The binder covers a mostly greasy patch of its target. In the middle are hydrophobic side chains on neighbouring strands. Around them lie a loop containing proline and glycine, a second loop that offers a methionine, and a short helix that presents a tryptophan. A few acidic residues sit among these, so the patch offers charge as well as grease.

The target is the pilus assembly protein CpaE from an actinomycete, possibly a single domain of it. The binder is a small helical protein. Every structure and every outcome here is a computer prediction based on modelled interfaces; nothing has been measured in the lab.

Target sequence: MLSTDLARRLLAAGLNWSPMPGDRFVVDRPGLAEEVFYLADMTVEVHEFVGGSVIGFNGVAEWALDSVALEETVWLPREDQLRAVLGHDFVGLGRTEEGYAVVALVGGTPTTLVHRDAEEAYGLAVLEVLRSRI

Starting binder sequence: SSIADKVRRDFADIRQELLERGRRLGFREAFAELAQMIRERSDRVEADMERRIAEQGPSEAEAEAIRALNFAPHFRLKMELQALAAQ

Folding the sequences together gives this model.
């Protein structure tokens, strides 16, 4: 699983999060910073009607994030999400003696990022690509 | 008792009701029926914390630390209830 340290580095390098159901995140608040949470895929919307009042939870992201500011959250993207961030810069994934090797175009140059965890390798590749866009 | 234990006790009836109704109706519908009660209970938990802070009379920095320590277990519980509803 993507490390929280790398996730924070991705955020600092400019990775944007558009929250979706099932997404993983940590909350940078005392007592929560080491705990991974998941956005639920379920919301309750309840609206005021003539003859009654009803209370709702708007959108998964809104309900979860009404409790914390978005700026206090750190997205932990999954492998497929990291690959989507690379987009056309993704070249390939291979296996080596040292682990998984993700090859990505960093400023147009094929660059290999290796890690025993494939998701971490993808995260390292995204980090290099994001830093190259500064 | 710990803050986490207190928060669990404060929501114990709601959690039990969510499980019981969820098995009969589906957890999405059960959560919808309990949504107002969950919100009202959350408000009460927060109000109780603020009352305890007022009684202690701590510095502003100490008050913020107390709020932070109480926030974490409360947030965890709300996320747990939401996860049950998503089953």
């Amino acid at each position: 699983m993507l490390s929280t340290d790398l996730a924070r580095r991705l955020l600092a390098a400019g990775l944007n999060w558009s929250p979706m159901p099932g997404d993983r995140f940590v909350v940078d608040r005392p007592g929560l910073a080491e705990e991974v949470f998941y956005l639920a895929d379920m919301t309750v919307e309840v609206h005021e009607f003539v003859g009654g009042s009803v209370i709702g939870f708007n959108g998964v992201a809104e309900w979860a994030l009404d409790s914390v500011a978005l700026e206090e959250t750190v997205w932990l993207p999954r492998e497929d999400q990291l690959r989507a961030v690379l987009g056309h810069d993704f070249v390939g994934l291979g296996r080596t003696e040292e682990g998984y090797a993700v090859v990505a175009l960093v400023g147009g140059t094929p660059t290999t990022l290796v890690h025993r965890d494939a998701e971490e390798a993808y995260g390292l590749a995204v980090l290099e690509v994001l830093r190259s866009r500064i | 008792s710990s803050i986490a234990d207190k928060v669990r006790r404060d929501f114990a009836d709601i959690r039990q009701e969510l499980l019981e109704r969820g098995r009969r109706l589906g957890f999405r519908e059960a959560f919808a029926e309990l949504a107002q009660m969950i919100r009202e209970r959350s408000d009460r938990v927060e109000a109780d914390m603020e009352r305890r802070i007022a009684e202690q009379g701590p510095s502003e920095a100490e008050a913020e630390a107390i709020r932070a320590l109480n926030f974490a277990p409360h947030f965890r519980l709300k996320m747990e209830l939401q996860a049950l509803a998503a089953q």

In the starting model, the binder's third helix does most of the work. Phe75 lies against the target's Val27, Leu32, Phe37 and Val68, and Phe71 sits next to it on Arg29, Leu32 and Val68. Arg76 forms a salt bridge with the target's Glu35 and hydrogen-bonds to the backbone of Gly31. Further along, Lys78 touches Trp63 and Gln82 touches Ala40. Binder helix 2 runs nearby but has little steady contact. Each step below alters the best design so far, called the parent.

### Step 1: Phe31 to Leu, Arg39 to Leu

Both substitutions are in binder helix 2. Phe31 has no steady partner on the target, and Arg39 only brushes Trp63. The calculation strongly disfavors the pair, so the parent stays as it is. The model no longer places the binder with confidence, which leaves no new contacts to read. The old contacts are too thin to explain so large a drop.

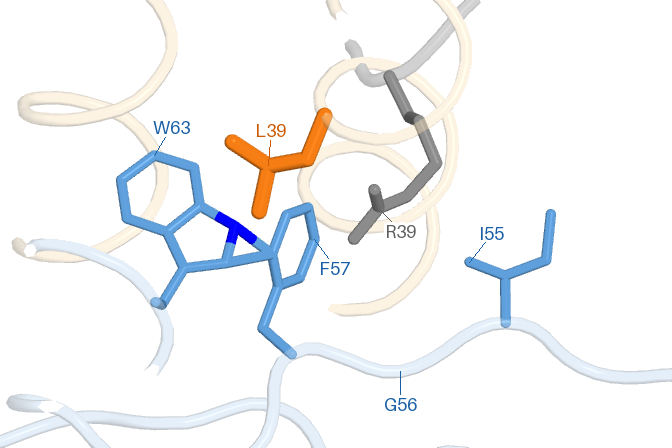
Close-up of Arg39 to Leu, with the variant laid onto the earlier design's pose, near target residues Ile55, Gly56, Phe57 and Trp63; the old side chain is gray, the new one orange and the target blue. Only one of the repeated predictions is pictured each time, with dashes for its possible hydrogen bonds; some don't hold up in repeat predictions, and the text doesn't count them.

### Step 2: Phe31 to Trp, Glu46 to Arg

Position 31 now receives a larger aromatic, while Glu46, also in helix 2, changes from acid to base. Neither parent residue has a steady target contact. This pair is favored by the calculation and becomes the new parent. Trp31 reaches the target's Met42, Phe57 and Trp63, while Arg46 still touches nothing. Nearby, the binder's Ala35 settles on Trp63, Phe75 adds Phe25, and Met79 adds Ala64. A broad aromatic probably suits this greasy area, though the two substitutions were not separated.

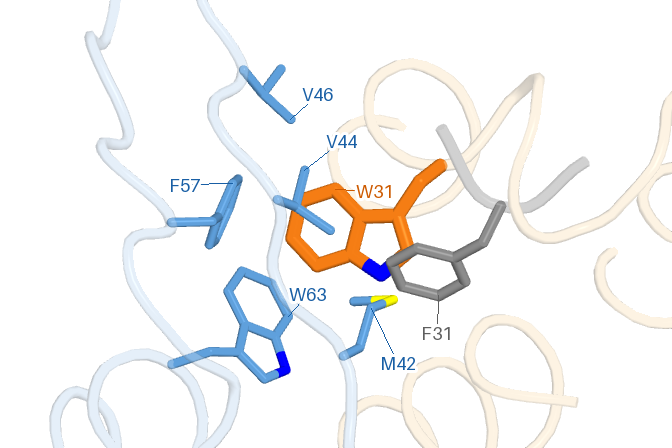
Close-up of Phe31 to Trp near target residues Met42, Val44, Val46, Phe57 and Trp63.

### Step 3: Gln82 to Gly, Ala86 to Arg

These positions are near the end of binder helix 3. Gln82 lies on the target's Ala40, Val60 and Trp63, and Ala86 just grazes Ala40, Asp41 and Met42. The double change is predicted to diminish binding severely, and the parent is kept. No trustworthy placement comes out of the model. Glycine has no side chain with which to replace glutamine's contacts, which may be part of the problem; the share due to Arg86 is unknown.

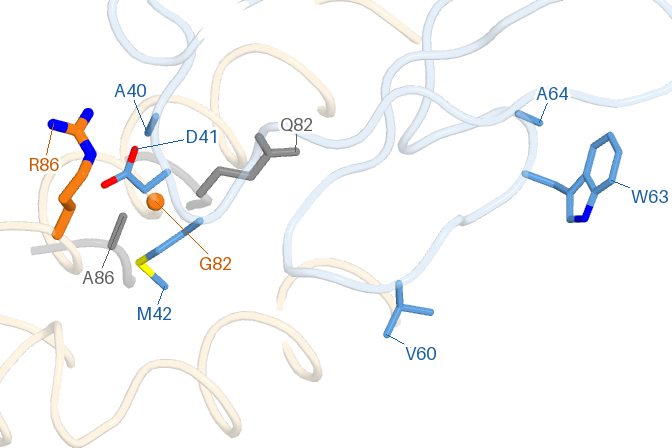
Close-up of Gln82 to Gly and Ala86 to Arg near target residues Ala40, Asp41, Met42, Val60, Trp63 and Ala64.

### Step 4: Leu25 to Glu, Trp31 to Phe

Leu25, in binder helix 1, touches nothing on the target. Trp31 covers Met42, Phe57 and Trp63, and here it returns to phenylalanine. The modelled interaction gets stronger, and this design becomes the parent. Phe31 keeps Met42 and Trp63 and exchanges Phe57 for Val44 and Val46; Glu25 remains free of the target. The smaller ring apparently still fills the greasy site, but Glu25 may contribute in a way the contacts don't show.

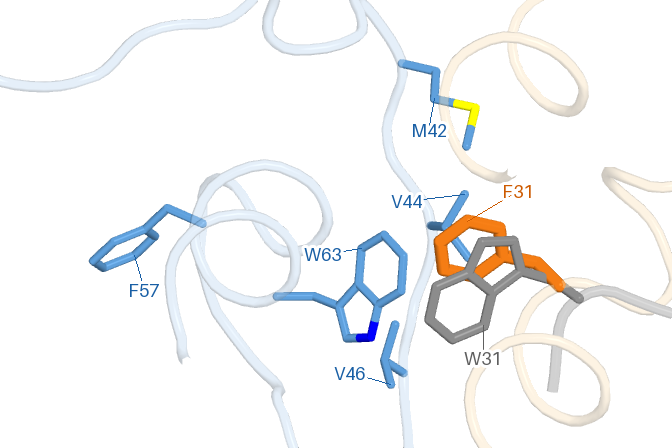
Close-up of Trp31 to Phe near target residues Met42, Val44, Val46, Phe57 and Trp63.

### Step 5: Phe31 to Leu, Phe75 to Ile

Two aromatics become aliphatic. Phe31 rests on the target's Met42, Val44, Val46 and Trp63, and Phe75, in helix 3, on Phe25, Val27, Leu32, Phe37 and Val68. The calculation disfavors this by a wide margin, and the parent holds. The variant has no reliable pose. Leucine and isoleucine are still hydrophobic, so the likelier loss is the flat aromatic surface, at one position or both.

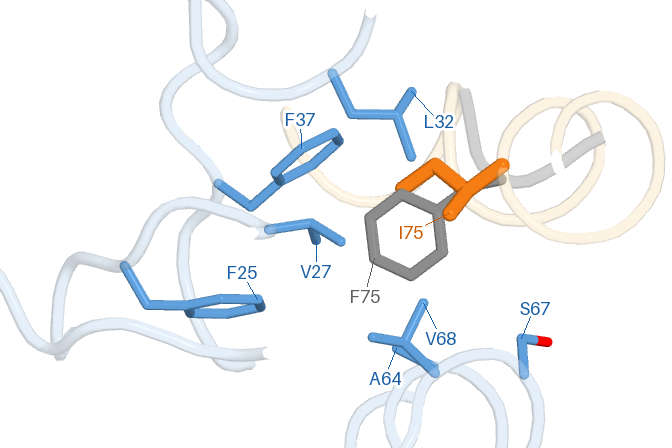
Close-up of Phe75 to Ile near target residues Phe25, Val27, Leu32, Phe37, Ala64, Ser67 and Val68.

### Step 6: Arg76 to His, Ala86 to Met

Arg76 combines several roles: a salt bridge to the target's Glu35, a hydrogen bond to the backbone of Gly31, and packing against Leu32 and Phe37. Ala86 lies on Met42. With both replaced, binding is predicted to fall sharply, so the parent is unchanged. The modelled placement is too uncertain to show what His76 or Met86 touches. Histidine is shorter than arginine and often uncharged, so it probably makes a poorer partner for Glu35.

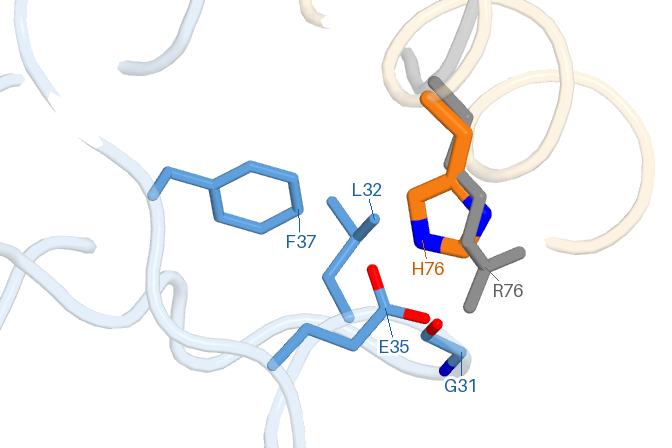
Close-up of Arg76 to His near target residues Gly31, Leu32, Glu35 and Phe37.

### Step 7: Phe71 to Tyr, Phe75 to Gln

Phe71 packs against the target's Arg29, Leu32, Ser67 and Val68. Phe75, one helical turn on, covers Phe25, Val27, Leu32, Phe37 and Val68. Tyrosine adds a hydroxyl to the first ring, and glutamine replaces the second with a polar chain. The modelled interaction gets much weaker, and the parent remains. Confidence in the pose is lost. Glutamine's polarity is a plausible cause in so greasy a setting, while the effect of Tyr71 alone can't be judged.

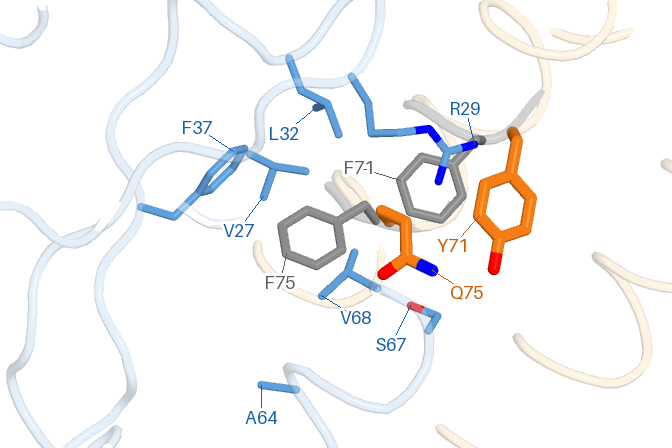
Close-up of Phe75 to Gln and Phe71 to Tyr, with the variant laid onto the earlier design's pose, near target residues Val27, Arg29, Leu32, Phe37, Ala64, Ser67 and Val68.

### Step 8: Gln36 to Glu, Pro73 to Leu

Gln36, in helix 2, lies against the target's Phe49. Pro73 is in helix 3 and has no steady contact. Together these substitutions are predicted to boost binding, and the result is the new parent. Neither Glu36 nor Leu73 holds on to the target, but the binder's Arg28 now reaches Val44 and Phe31 reaches Val60. Leucine generally suits a helix better than proline does, so steadier helix 3 may be part of the reason; the contacts alone don't settle it.

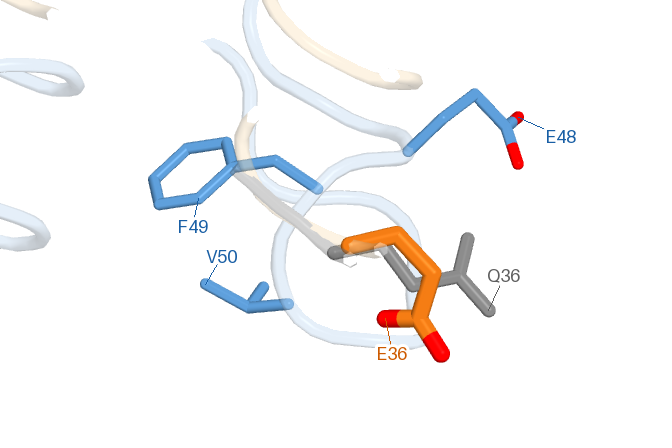
Close-up of Gln36 to Glu near target residues Glu48, Phe49 and Val50.

### Step 9: Ala35 to Leu, Phe75 to Leu

Ala35 is a small residue in helix 2 that sits on the target's Trp63. Phe75 still covers Phe25, Val27, Leu32, Phe37 and Val68. Leucine goes in at both positions. This is strongly disfavored by the calculation, and the parent carries on. The model can't settle on a binding pose. Extra bulk at 35 or the missing ring at 75 could each be responsible, and this step can't tell them apart.

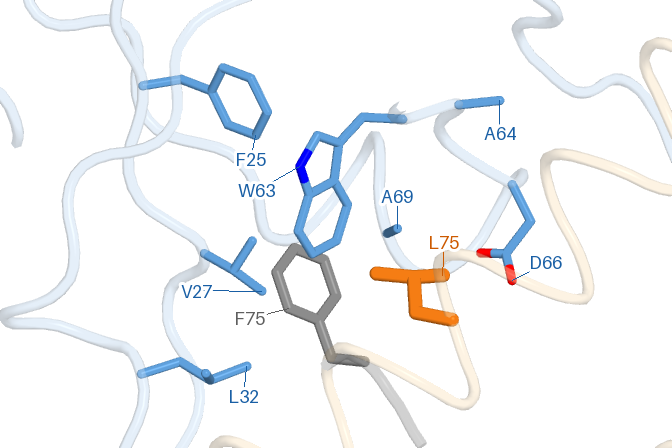
Close-up of Phe75 to Leu near target residues Phe25, Val27, Leu32, Trp63, Ala64, Asp66 and Ala69.

### Step 10: Phe71 to Leu, Ala72 to Arg

Phe71 touches the target's Arg29, Leu32, Ser67 and Val68, and its neighbour Ala72 touches Leu32. The predicted loss of binding is large, and the parent stays. This time the contacts can be read. Leu71 keeps only Arg29, while Arg72 packs on Gly31 and Leu32. The binder's Arg28 gives up Val44 for a hydrogen bond to the backbone of Thr43, and Phe31 adds Ile55. The smaller side chain at 71 probably leaves greasy surface uncovered, which the gains elsewhere don't offset.

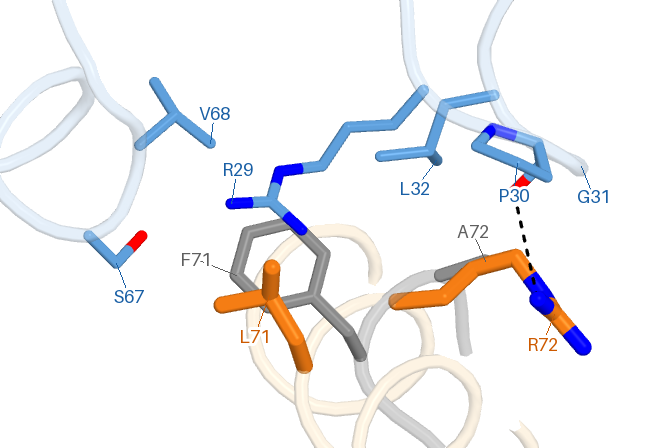
Close-up of Phe71 to Leu and Ala72 to Arg near target residues Arg29, Pro30, Gly31, Leu32, Ser67 and Val68.

### Step 11: Phe71 to Gln, Phe75 to Trp

The same neighbouring aromatics change again. Phe71, on Arg29, Leu32, Ser67 and Val68, becomes polar, and Phe75, on Phe25, Val27, Leu32, Phe37 and Val68, becomes a larger aromatic. The calculation again comes out heavily against the pair, and the parent is retained. No dependable pose emerges. Gln71 is a poor match for hydrophobic neighbours, and Trp75 may be too large for its site, but the two effects are mixed.

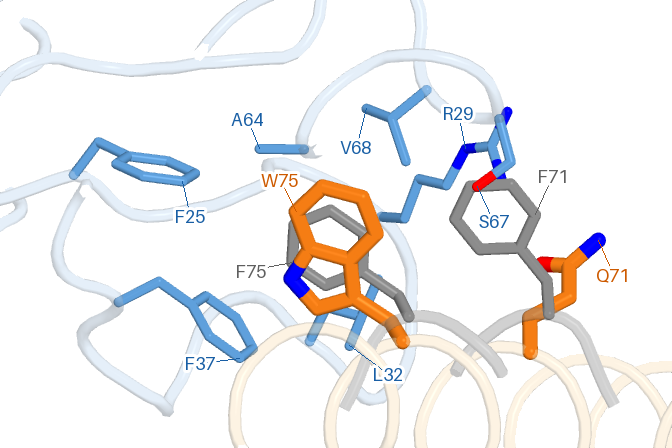
Close-up of Phe75 to Trp and Phe71 to Gln near target residues Phe25, Arg29, Leu32, Phe37, Ala64, Ser67 and Val68.

### Step 12: Phe31 to His, Ala72 to Thr

In the parent, Phe31 now rests on the target's Phe49, Val60 and Trp63, and Ala72 on Leu32. The modelled interaction weakens greatly, so nothing is carried forward. His31 touches only Met42, while Thr72 keeps Leu32. The binder's Met79 gains Phe25, but Ala68 loses Pro30, Arg76 loses Leu32, and Lys78 loses its hydrogen bond to the backbone of Trp63. Histidine is more polar than phenylalanine, which likely makes it a weaker fit among these residues.

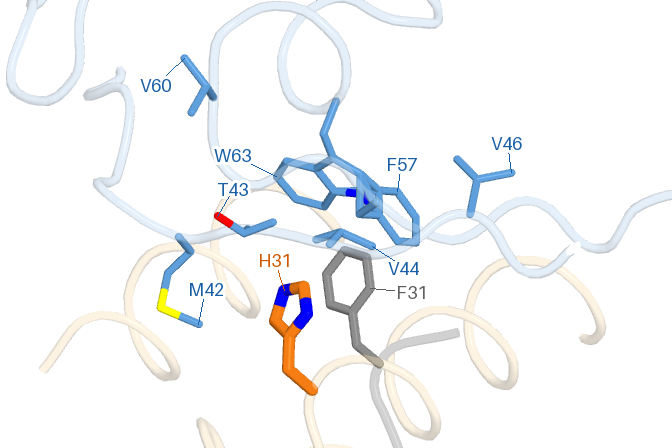
Close-up of Phe31 to His near target residues Met42, Thr43, Val44, Val46, Phe57, Val60 and Trp63.

### Step 13: Phe75 to Leu, Ala85 to Lys

Phe75 has its usual hydrophobic partners, Phe25, Val27, Leu32, Phe37 and Val68. Ala85, near the end of helix 3, sits on the target's Met42. Binding is predicted to diminish by a large amount, and the parent keeps its place. The variant's pose is unreliable. Leu75 fills less space than phenylalanine, and that may matter here, though a charged lysine beside Met42 could hurt too.

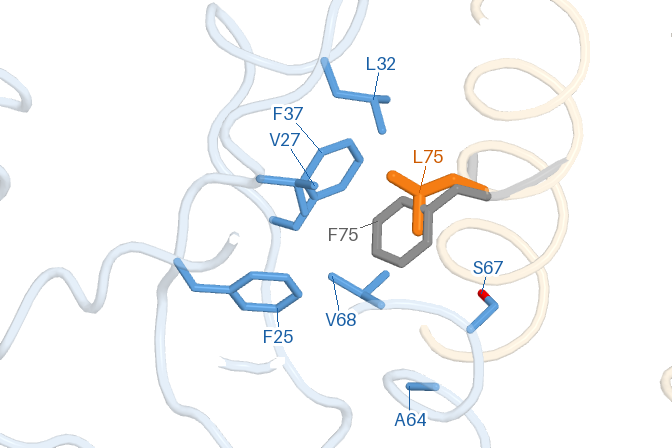
Close-up of Phe75 to Leu, with the variant laid onto the earlier design's pose, near target residues Phe25, Val27, Leu32, Phe37, Ala64, Ser67 and Val68.

### Step 14: Phe75 to Val, Leu81 to Glu

Phe75, on the same strand residues plus Leu32 and Val68, shrinks to valine. Leu81, also in helix 3, packs against the target's Trp63 and becomes acidic. The calculation strongly disfavors the combination, leaving the parent in force. Again the model gives no firm placement. Both changes remove hydrophobic surface, which is the likely reason, but their shares can't be divided.

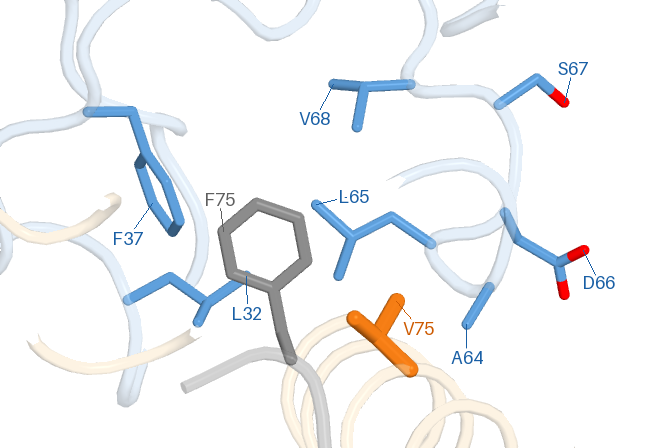
Close-up of Phe75 to Val near target residues Leu32, Phe37, Ala64, Leu65, Asp66, Ser67 and Val68.

### Step 15: Phe71 to Val, Arg76 to Tyr

Phe71 covers Arg29, Leu32, Ser67 and Val68. Arg76 pairs with Glu35, hydrogen-bonds to the backbone of Gly31, and packs on Leu32 and Phe37. This double substitution is predicted to cost a great deal of binding, and the parent is unaltered. The new side chains have no confident position. Tyrosine lacks arginine's positive charge and so can't form the salt bridge with Glu35, a probable contributor alongside the smaller Val71.

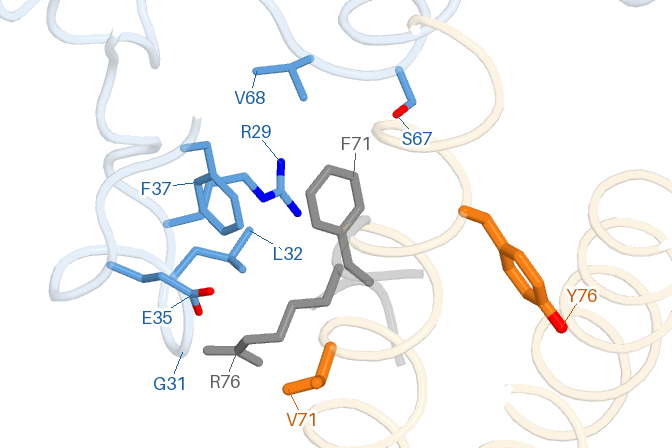
Close-up of Phe71 to Val and Arg76 to Tyr, with the variant laid onto the earlier design's pose, near target residues Arg29, Gly31, Leu32, Glu35, Phe37, Ser67 and Val68.

### Step 16: Lys78 to Trp, Ala86 to His

Lys78 packs on the target's Trp63, hydrogen-bonds to that residue's backbone, and forms a salt bridge with Asp66. Ala86 lies on Met42. The modelled interaction becomes far weaker, and the parent survives. Trp78 still packs on Trp63 but has neither polar link, and His86 touches Ala40 instead of Met42. The binder's Arg28, Ala35 and Met79 also lose Val44, Trp63 and Ala64, respectively. Losing the positive charge opposite Asp66 is a likely factor.

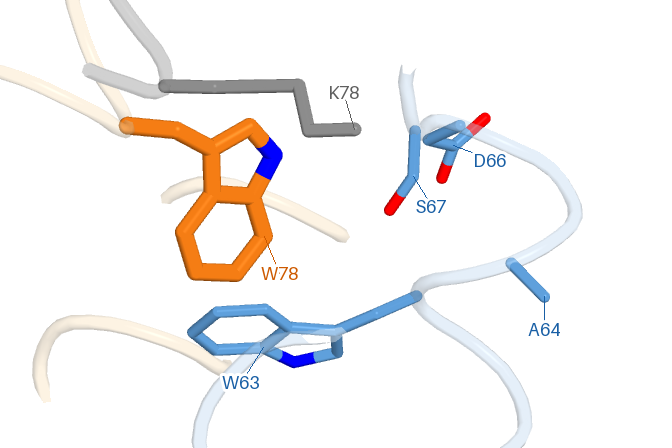
Close-up of Lys78 to Trp near target residues Trp63, Ala64, Asp66 and Ser67.

### Step 17: Ala32 to Leu, Ala35 to Gly

Both alanines are in helix 2, with Ala32 on the target's Phe49 and Ala35 on Trp63. One grows and the other loses its side chain. The outcome is strongly disfavored, and the parent stands. The whole binder shifts. Leu32 has no steady contact and Gly35 hardly meets Trp63. Phe31 picks up Asn58 but loses Val60, and Met79 gains Phe25 and Phe57, while Arg28 loses Val44 and Phe71 loses Ser67. Leucine's extra bulk may push the helix away, though glycine's flexibility could also play a part.

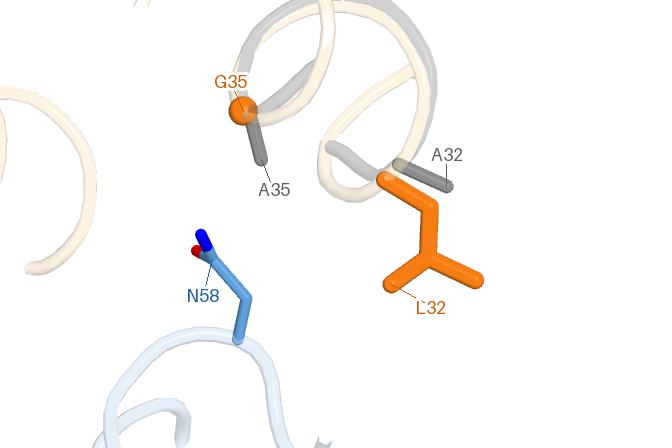
Close-up of Ala32 to Leu and Ala35 to Gly, with the old binder laid onto the new pose, near target residue Asn58.

### Step 18: Ala72 to Tyr, Ala86 to Phe

Two small residues of helix 3 become large aromatics. Ala72 sits on the target's Leu32 and Ala86 on Met42. The calculation disfavors the pair by a wide margin, and the parent is kept. Taken alone, the new contacts look attractive: Tyr72 keeps Leu32 and adds a hydrogen bond to Glu35, and Phe86 covers Met42 and Val60. Yet Ala68 loses Pro30, Phe75 loses Leu32, and Arg76 loses its hydrogen bond to the backbone of Gly31. The added bulk probably disturbs better-placed neighbours.

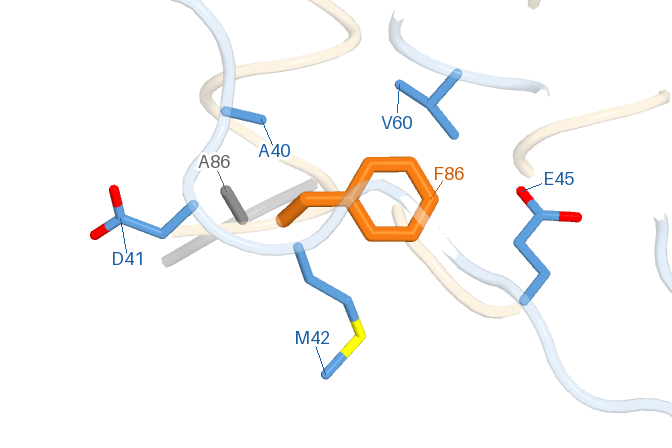
Close-up of Ala86 to Phe near target residues Ala40, Asp41, Met42, Glu45 and Val60.

### Step 19: Phe31 to Tyr, Phe75 to Leu

Phe31 lies on Phe49, Val60 and Trp63, and Phe75 on Phe25, Val27, Leu32, Phe37 and Val68. Binding is predicted to drop steeply, so the parent is not replaced. No confident arrangement can be read from the model. Tyr31 keeps a ring but adds polarity, and Leu75 removes a ring; either could matter, and the pairing hides which does.

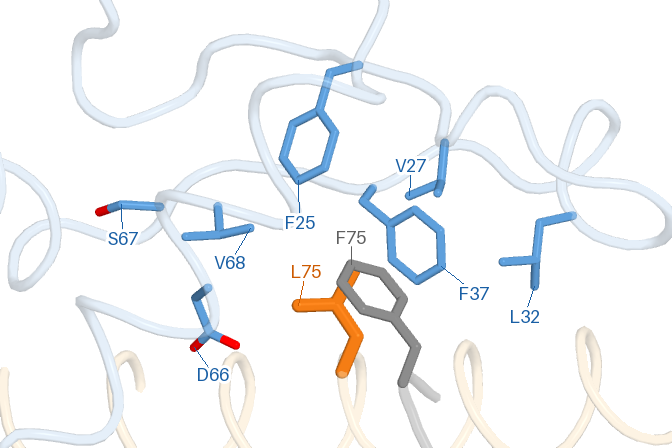
Close-up of Phe75 to Leu near target residues Phe25, Val27, Leu32, Phe37, Asp66, Ser67 and Val68.

### The best design

The overall best is the parent set in step 8. Relative to the starting design it carries Leu25 to Glu, Gln36 to Glu, Glu46 to Arg and Pro73 to Leu, with phenylalanine back at position 31. The calculation favors it over the start by a large margin.

Final binder sequence: SSIADKVRRDFADIRQELLERGRREGFREAFAELAEMIRERSDRVRADMERRIAEQGPSEAEAEAIRALNFALHFRLKMELQALAAQ

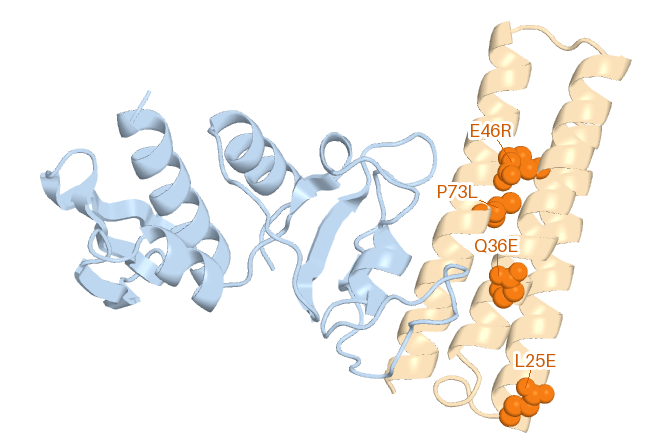
The whole final complex, with the target in pale blue, the binder in pale orange, and the side chains that differ from the start shown as orange spheres.

### What this target wants from a binder

The predictions favor a hydrophobic centre on binder helix 3. Phe75 faces the target's Phe25, Val27, Leu32, Phe37 and Val68, and no replacement tried there, whether smaller, polar or larger, is favored. Phe71 beside it follows the same pattern. Each of those substitutions came with a partner, so the case for phenylalanine is consistent rather than proven.

Position 31 favors a large, nonpolar aromatic near Trp63. Phenylalanine and tryptophan both appear in favored designs, and their separate merits remain unresolved. Leucine, histidine and tyrosine all appear in disfavored pairs.

Positive charge belongs at the acidic spots: Arg76 opposite Glu35 and Lys78 opposite Asp66. Both also hydrogen-bond to the target's backbone, and the replacements tried are disfavored, again in pairs.

Small residues seem to suit the close approaches. Ala32, Ala35, Ala72 and Ala86 are best left alone on present evidence, since larger side chains there never appear in a favored design. Leu81 on Trp63, Ala85 on Met42 and Gln82 near Ala40 also look worth keeping, each on the evidence of a single paired test.

Finally, the favored steps include changes at positions 25, 36, 46 and 73, whose new side chains don't touch the target. Residues outside the contact surface may therefore still matter, but these predictions don't show how. The main things to avoid are polar or undersized side chains in the greasy centre, loss of the two positive charges, and added bulk where an alanine already fits.